# Nanobody design against a DUF6455 domain-containing protein from Rhodobacterales

Target sequence: MFGFKKMDEHADLVGRMADALGVDLIEEMQAGRLAPQELRATVVRCVGCGGAEDCAHFLSAHPDGADHTPAYCRNKDLLETLRGA

Starting nanobody, numbered sequentially along the chain: QVQLQESGGGLVQAGGSLRLSCAASGSIDDIFISGWYRQAPGKEREFVAGIFLSGIADYADSVKGRFTISRDNAKNTVYLQMNSLKPEDTAVYYCAVGYFLNLRQYRRSGGKAAYWGQGTQVTVSS

Predicted structure:
């Protein structure tokens, strides 16, 4: 069980990574391509990766967006699938 | 499904204080950000404050230093303490939650929140 601070930090990173890929998670949920209950699982996967500092540096290095997540991103398959939708 | 119940609005003189409450119930496990928007007559709804589960908060510039958002996670309740109220603060205040992951999204796009309270009127007389 992860603390609220860690959950909030990784929720922020997931949101920022989705933005970098041009994926609107709110719109994807409204369209039915992402179930609301999966949102928490997405954040938990990010917490589990342990790469928060590297992820933050990646995001800082890509202010204009990116075509792919870093290879270590545990949400890579989900986010890149939603991007292609 | 999420239900929001707001309370605490009313009529108060300028310089006074009010405390708003928003109690959340239902399927709240996927809600990370809660907060408040307000709408004055003839204006669009505007962001007031937002808060993470951890208590980290963001505020509109017009209310910084006067308003404090807080939460009680045991009661699933978010509070807005409003001090030094001005006539310009007169509005209907809405509790709003959605599937936002961070305060930047909430501040910019909170008008697309999935769940809104009924609104509570705050009237500040001069």
């Amino acid at each position: 069980m992860f603390g609220f601070k860690k959950m909030d930090e990784h929720a922020d990173l997931v949101g920022r990574m989705a933005d970098a890929l041009g994926v609107d998670l709110i719109e994807e949920m409204q369209a039915g391509r992402l179930a609301p209950q999966e949102l928490r699982a997405t954040v938990v996967r990010c917490v589990g990766c342990g790469g928060a500092e590297d992820c933050a540096h990646f995001l800082s290095a890509h202010p204009d967006g990116a075509d792919h997540t870093p290879a270590y991103c545990r949400n890579k398959d989900l986010l890149e699938t939603l991007r292609g939708a | 499904q999420v239900q929001l119940q707001e309370s605490g609005g009313g009529l108060v003189q300028a310089g006074g204080s009010l405390r708003l409450s928003c109690a959340a119930s239902g399927s709240i496990d996927d809600i990370f950000i809660s907060g408040w928007y307000r709408q004055a007559p003839g204006k669009e709804r505007e962001f007031v404050a937002g808060i993470f589960l951890s208590g980290i908060a963001d505020y509109a510039d017009s209310v910084k230093g006067r308003f404090t958002i807080s939460r009680d996670n045991a009661k699933n309740t978010v509070y807005l303490q409003m001090n030094s109220l001005k006539p310009e603060d007169t509005a209907v205040y809405y509790c709003a939650v959605g599937y936002f992951l961070n305060l930047r999204q909430y501040r910019r796009s909170g008008g697309k929140a999935a769940y809104w309270g009924q609104g509570t009127q705050v009237t500040v007389s001069s």

All structures and binding effects described here are inferred by computation, not measured.

## D30N + S54A

In the binder, CDR1 Asp30 touches target Pro36, while CDR2 Ser54 touches target Phe4 and Lys5 and hydrogen-bonds to Asp8. What happens with asparagine and alanine in their places?

The pair is predicted to improve binding greatly, and this candidate becomes the parent sequence, the basis for further replacements. Asn30 meets target Gln37 and Leu39 and hydrogen-bonds to the Arg40 backbone. Ala54 loses only the side-chain hydrogen bond. The new CDR1 contacts may explain the gain, but neither replacement is tested alone.

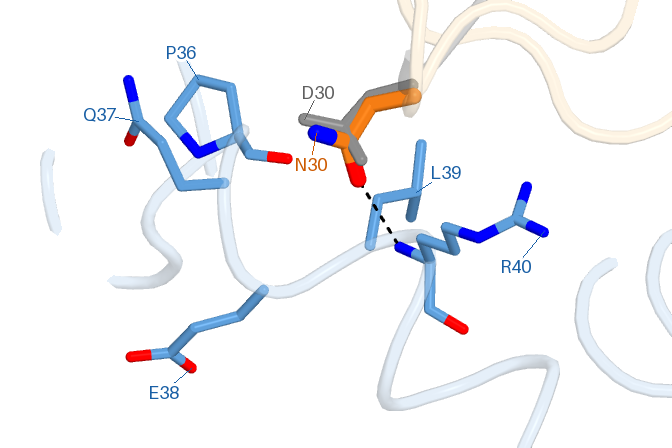
D30N beside target residues Pro36 to Arg40, with the old side chain gray, the new one orange and the target blue. In every panel, a dashed line is a polar contact in that particular model; the discussion ignores those that don't recur across predictions.

## D29T + L101S

The backbone of binder Asp29 hydrogen-bonds to target Arg40, and CDR3 Leu101 lies against target Ala11, Val14, Gly15 and Leu39. How do threonine and serine fare?

They are predicted to impair binding severely, so the parent sequence stays. No reliable complex emerges. Serine probably leaves a nonpolar patch uncovered, though Thr29 may contribute.

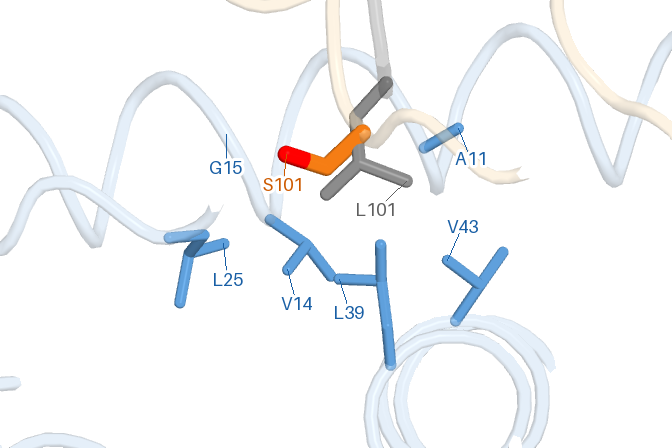
L101S with target Ala11, Val14, Gly15 and Leu39.

## F32D

CDR1 Phe32 rests against target Met7, Ala11, Arg40 and Val43. What does aspartate do here?

A large predicted impairment of binding rules it out. The model cannot place the binder with confidence, plausibly because a short, charged group suits this mostly nonpolar surface poorly.

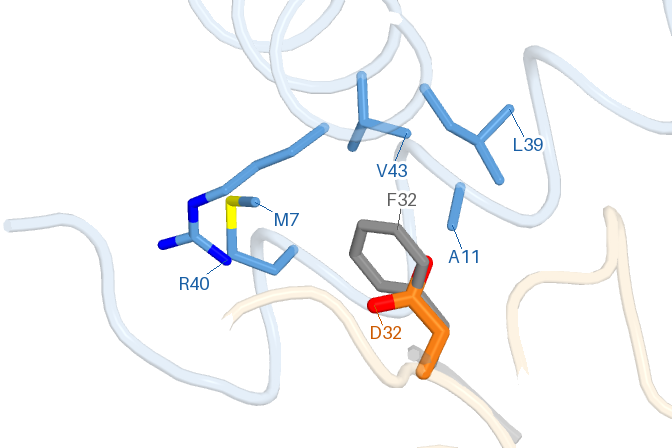
F32D, laid onto the earlier pose, with target Met7, Ala11, Arg40 and Val43.

## F32H + R108E

Here histidine replaces Phe32 on that same surface, and glutamate replaces CDR3 Arg108, which forms a salt bridge with target Asp19. What follows?

This candidate is predicted to impair binding and is dropped. His32 reaches only target Met7 and Ala11, the salt bridge disappears, and binder Asn30 loses its backbone bond to Arg40. The smaller, more polar ring may fit less well, but the charge reversal confounds the comparison.

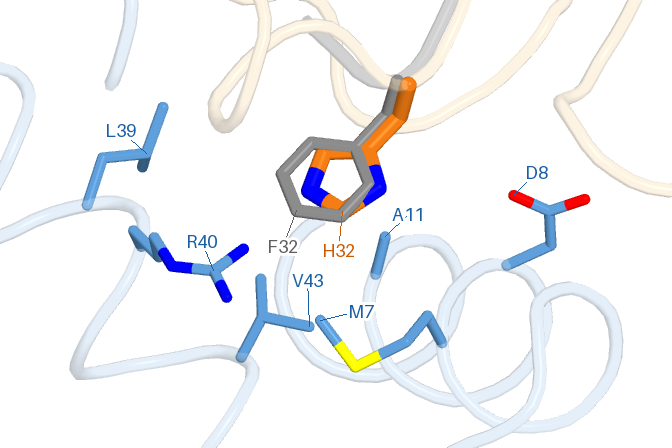
F32H with target Met7, Ala11, Arg40 and Val43.

## L53G + Y99F

CDR2 Leu53 touches target Phe4 and Asp8, and CDR3 Tyr99 touches target Met29, Pro36 and Leu39. What if they become glycine and phenylalanine?

Binding is predicted to be greatly impaired, and neither is kept. The binder's position becomes uncertain. Losing the leucine side chain, the tyrosine hydroxyl or both could be responsible.

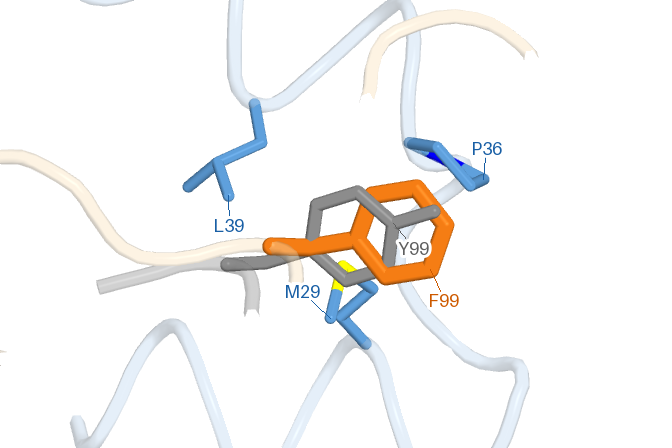
Y99F with target Met29, Pro36 and Leu39.

## Y99R

Can arginine stand in for binder Tyr99 against target Met29, Pro36 and Leu39?

It is predicted to impair binding sharply and is set aside. No dependable binding arrangement is found; a flexible, charged chain probably covers these nonpolar residues less well than a ring.

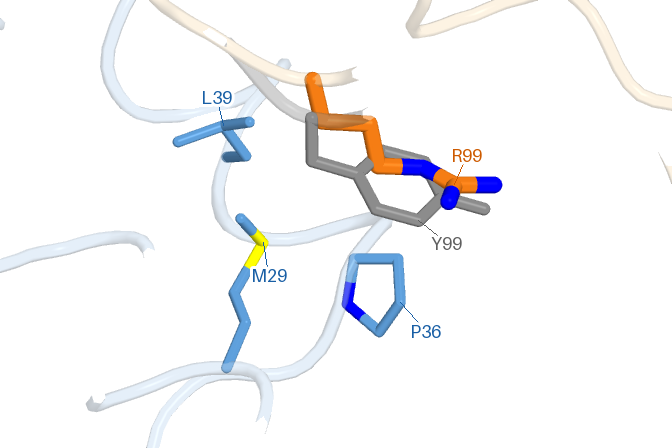
Y99R with target Met29, Pro36 and Leu39.

## L53I

Binder Leu53 touches target Phe4 and Asp8, and its backbone hydrogen-bonds to Asp8. How does its isomer, isoleucine, compare?

The replacement is predicted to impair binding, so leucine stays. Ile53 keeps Phe4 and the backbone bond but no longer rests against Asp8. Binder Asn102 and Arg108 also lose their bonds to target Asp12 and Asp19, suggesting that the different branching shifts the fit.

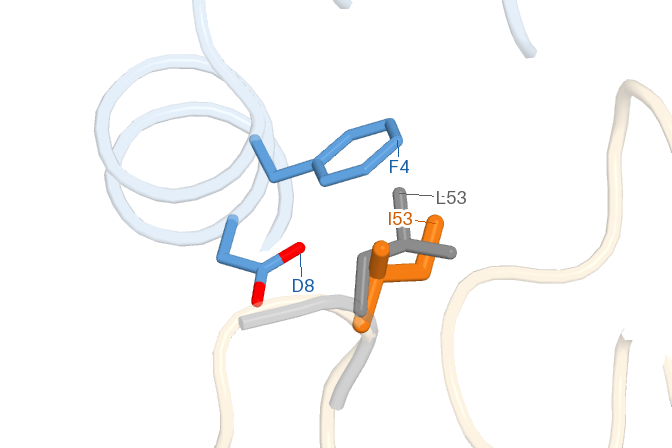
L53I with target Phe4 and Asp8.

## F32Y + L53Y

Binder Phe32 covers target Met7, Ala11, Arg40 and Val43, while Leu53 meets target Phe4 and Asp8. What does tyrosine do at both positions?

The prediction is impaired binding, leaving the parent sequence unchanged. Tyr32 loses Met7 and Arg40, Tyr53 stops resting against Asp8, and binder Asn30 shifts toward target Pro36. Either larger side chain may disturb the fit.

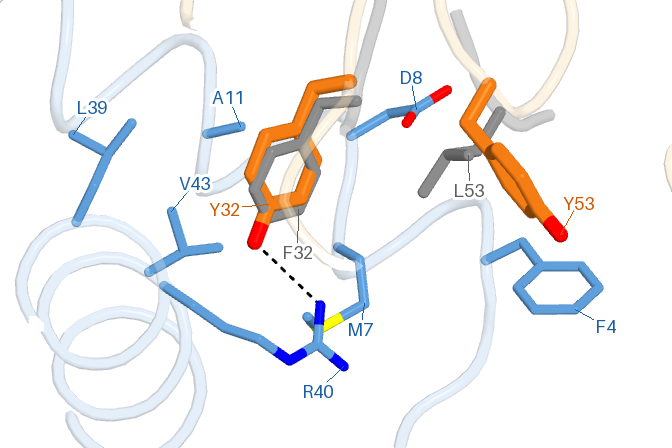
F32Y + L53Y with target Phe4, Met7, Asp8, Arg40 and Val43.

## D29P

Binder Asp29 hydrogen-bonds to target Arg40 through its backbone. What is the effect of proline?

Proline is predicted to impair binding greatly and is discarded. The complex cannot be modelled reliably. Proline lacks a backbone NH and restricts loop shape, either of which could unsettle CDR1.

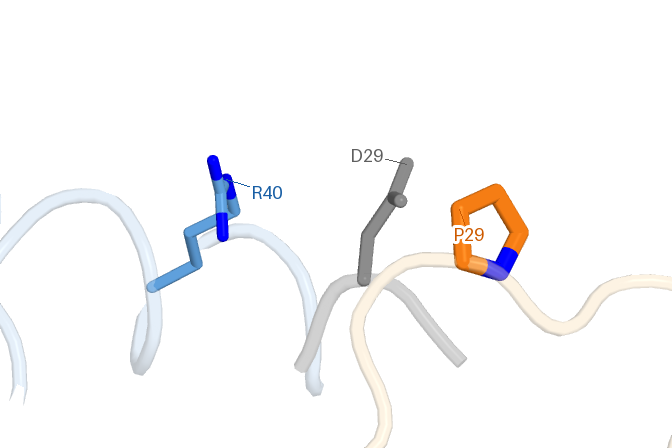
D29P with target Arg40.

## F32T + R108Q

Threonine replaces binder Phe32, on the surface around target Met7 and Val43, and glutamine replaces Arg108, the partner of target Asp19. How does this candidate do?

Severely impaired binding is predicted, and the parent sequence stands. No trustworthy placement results. Threonine is probably too small to substitute for the ring, though the lost charge may also count.

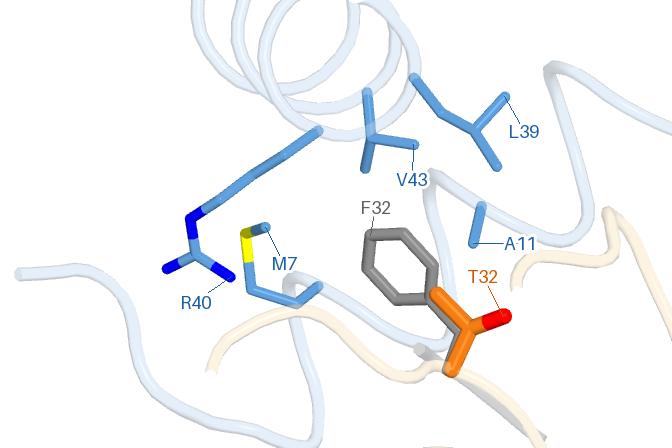
F32T, laid onto the earlier pose, with target Met7, Ala11, Arg40 and Val43.

## F52E

CDR2 Phe52 touches target Asp8. What happens when it becomes glutamate?

The replacement is predicted to improve binding and enters the parent sequence. Glu52 still touches Asp8, bringing two negative charges close, and binder Lys112 loses contact with target Ile26. These contacts do not explain the gain.

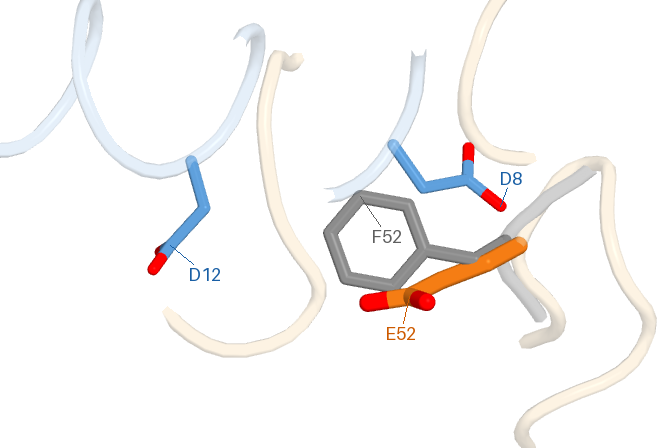
F52E with target Asp8 and Asp12.

## L53G + N102G

Binder Leu53 meets target Phe4 and Asp8, and CDR3 Asn102 touches and hydrogen-bonds to target Asp12. What if both become glycine?

The pair is predicted to impair binding heavily and is not retained. The model settles on no convincing complex, probably because two contacting side chains vanish and both loops become more flexible.

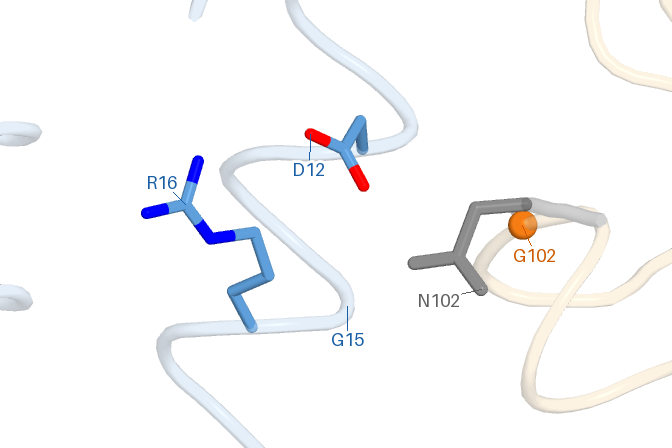
N102G, laid onto the earlier pose, with target Asp12, Gly15 and Arg16.

## D29Q + L53S

Binder Asp29 now only grazes target Arg40, while Leu53 still meets target Phe4 and Asp8. How do glutamine and serine compare?

They are predicted to impair binding and are dropped. The Gln29 backbone bonds to Arg40, but binder Asn30 loses its own bond there. Ser53, like isoleucine and tyrosine, no longer rests against Asp8, hinting that leucine's shape matters.

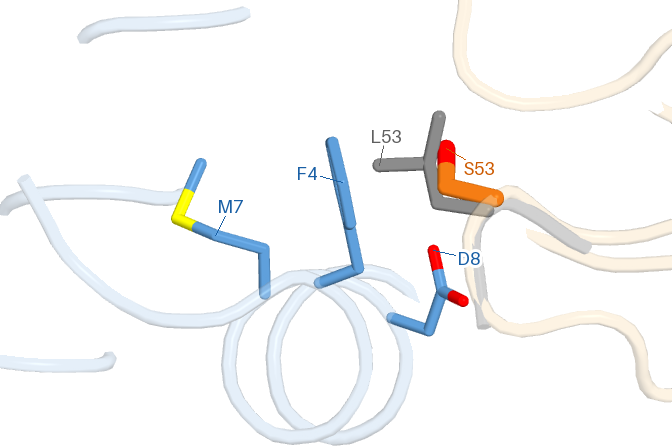
L53S with target Phe4, Met7 and Asp8.

## F100Y + R108K

CDR3 Phe100 touches target Ile26, and binder Arg108 pairs with target Asp19. What do tyrosine and lysine change?

Predicted binding is essentially unchanged, and the parent sequence is kept. Tyr100 still touches Ile26, while Lys108 makes no lasting contact. The salt bridge thus seems dispensable, unless tyrosine offsets its loss.

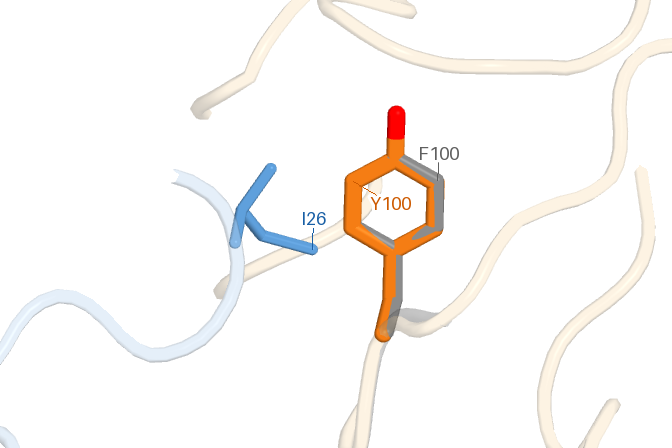
F100Y with target Ile26.

## L101I + R108Y

Binder Leu101 lies against target Ala11, Val14, Gly15 and Leu39, and Arg108 pairs with target Asp19. What comes of isoleucine and tyrosine?

This candidate is predicted to impair binding greatly and is rejected. Ile101 keeps those contacts and adds target Leu25, but the salt bridge goes and binder Tyr99 loses target Leu39. The contacts hardly explain so large an effect, though isoleucine's branching might strain the loop.

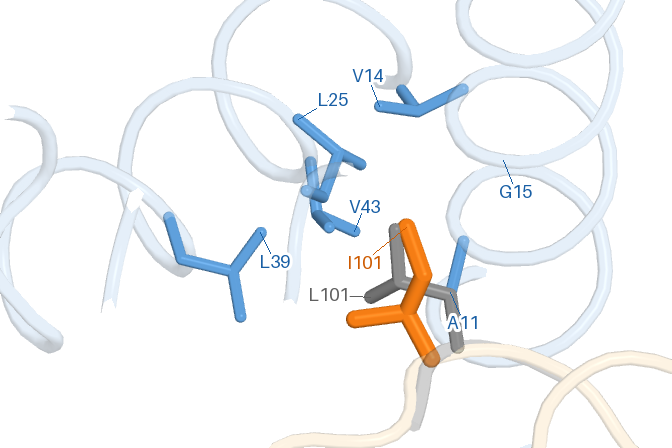
L101I with target Ala11, Val14, Gly15, Leu25 and Leu39.

## N30F + N102S

Binder Asn30 touches target Gln37 and Leu39 and bonds to the Arg40 backbone; binder Asn102 bonds to target Asp12. How do phenylalanine and serine fare?

Impaired binding is predicted, so both asparagines stay. Phe30 contacts target Met7 and Arg40 instead, and Ser102 only brushes Asp12. Losing both hydrogen bonds is a plausible cause.

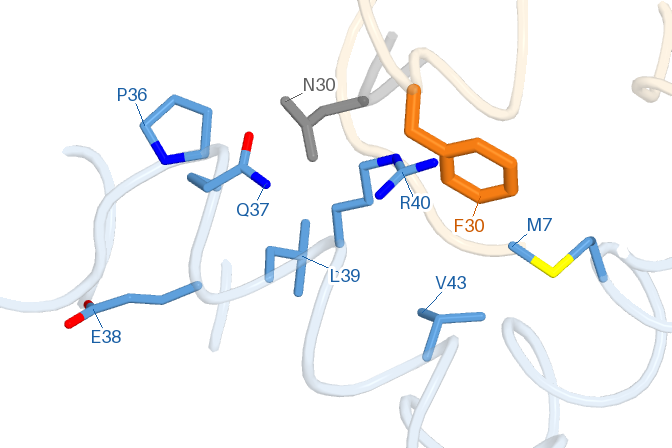
N30F with target Met7, Gln37, Leu39 and Arg40.

## A54Y

Binder Ala54 touches target Phe4 and Lys5, and its backbone bonds to Asp8. What does tyrosine bring?

It is predicted to impair binding, and alanine remains. Tyr54 makes the same contacts, while binder Asn30 loses target Leu39. The extra bulk gains no new partner and may nudge the binder out of position.

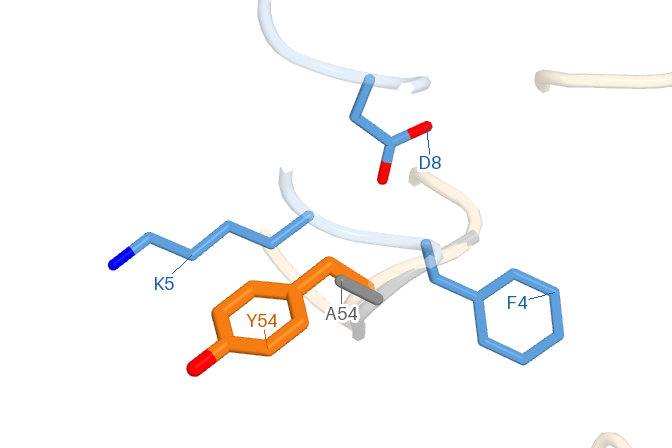
A54Y with target Phe4, Lys5 and Asp8.

## R104A + G111L

In CDR3, Arg104 only skims target Asp12 and Arg16, and Gly111 has no consistent target contact. What happens with alanine and leucine?

Together they are predicted to improve binding, giving a new parent sequence. Neither holds a contact with the target, but binder Asp29 regains its bond to target Arg40, and binder Lys112 again touches target Ile26. Less repulsion from Arg16 or a steadier loop could be the reason.

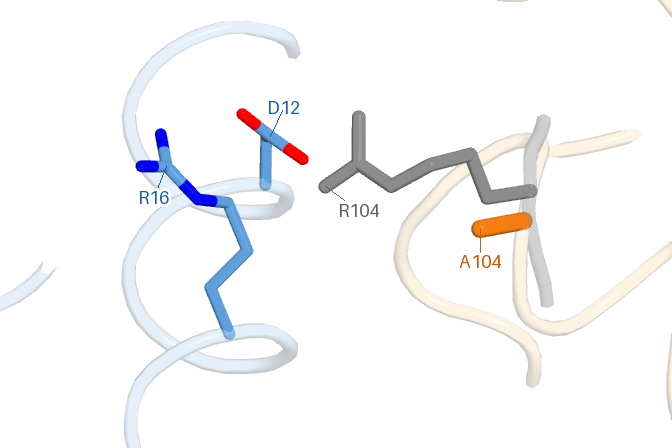
R104A with target Asp12 and Arg16.

## F32M

Binder Phe32 now touches target Met7, Ala11, Leu39, Arg40 and Val43. How does methionine, also nonpolar, compare?

Methionine is predicted to impair binding and is not adopted. It reaches only Met7 and Ala11, and binder Asn30 loses its bond to target Arg40. Phenylalanine's shape, beyond its hydrophobicity, appears to matter.

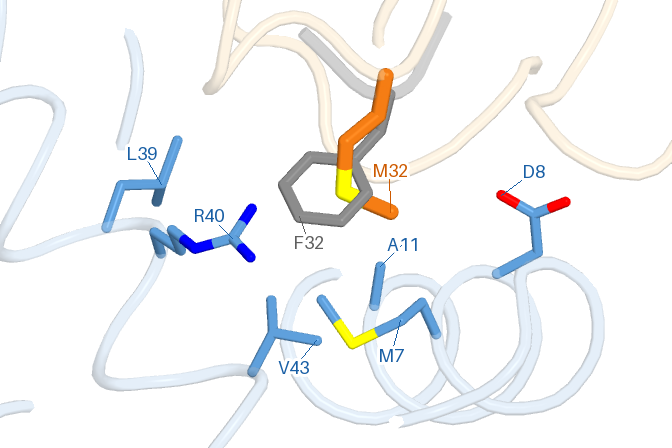
F32M with target Met7, Ala11, Leu39, Arg40 and Val43.

## What this target wants from a binder

The best design carries D30N + F52E + S54A + R104A + G111L and is predicted to bind far better than the starting nanobody.

Final sequence: QVQLQESGGGLVQAGGSLRLSCAASGSIDNIFISGWYRQAPGKEREFVAGIELAGIADYADSVKGRFTISRDNAKNTVYLQMNSLKPEDTAVYYCAVGYFLNLAQYRRSGLKAAYWGQGTQVTVSS

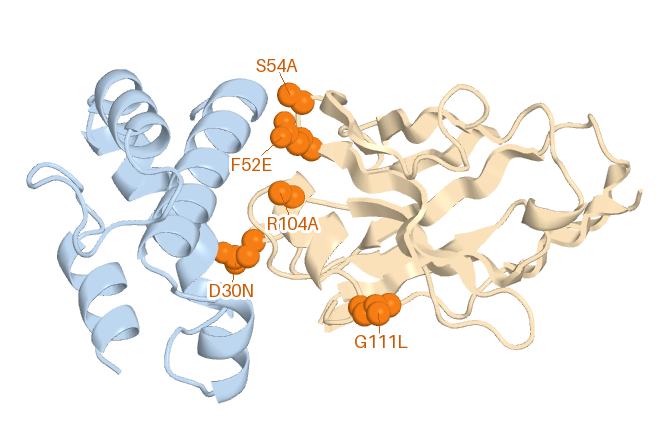
The final complex, with the target pale blue, the binder pale orange and side chains that differ from the start as orange spheres.

The predictions favor well-fitted hydrophobic side chains on the target's helices: binder Phe32 against Met7, Ala11 and Val43; Leu53 against Phe4 and Asp8; Tyr99 against Met29, Pro36 and Leu39; and Leu101 against Ala11, Val14, Gly15 and Leu39. Every candidate altering one of these four fares worse, even with similar side chains, although Leu101 is never changed alone.

Around this core, the predictions favor binder Asn30 and Asn102 for hydrogen bonds to target Arg40 and Asp12, a small residue at 54, and glutamate over phenylalanine at 52. Position 100 appears to accept phenylalanine or tyrosine, and Ala104 and Leu111 are supported only as a pair. The predictions argue against charges at 32 or 99, proline at 29, bulk at 54, and stripping the contacting side chains of CDR2 and CDR3 down to glycine.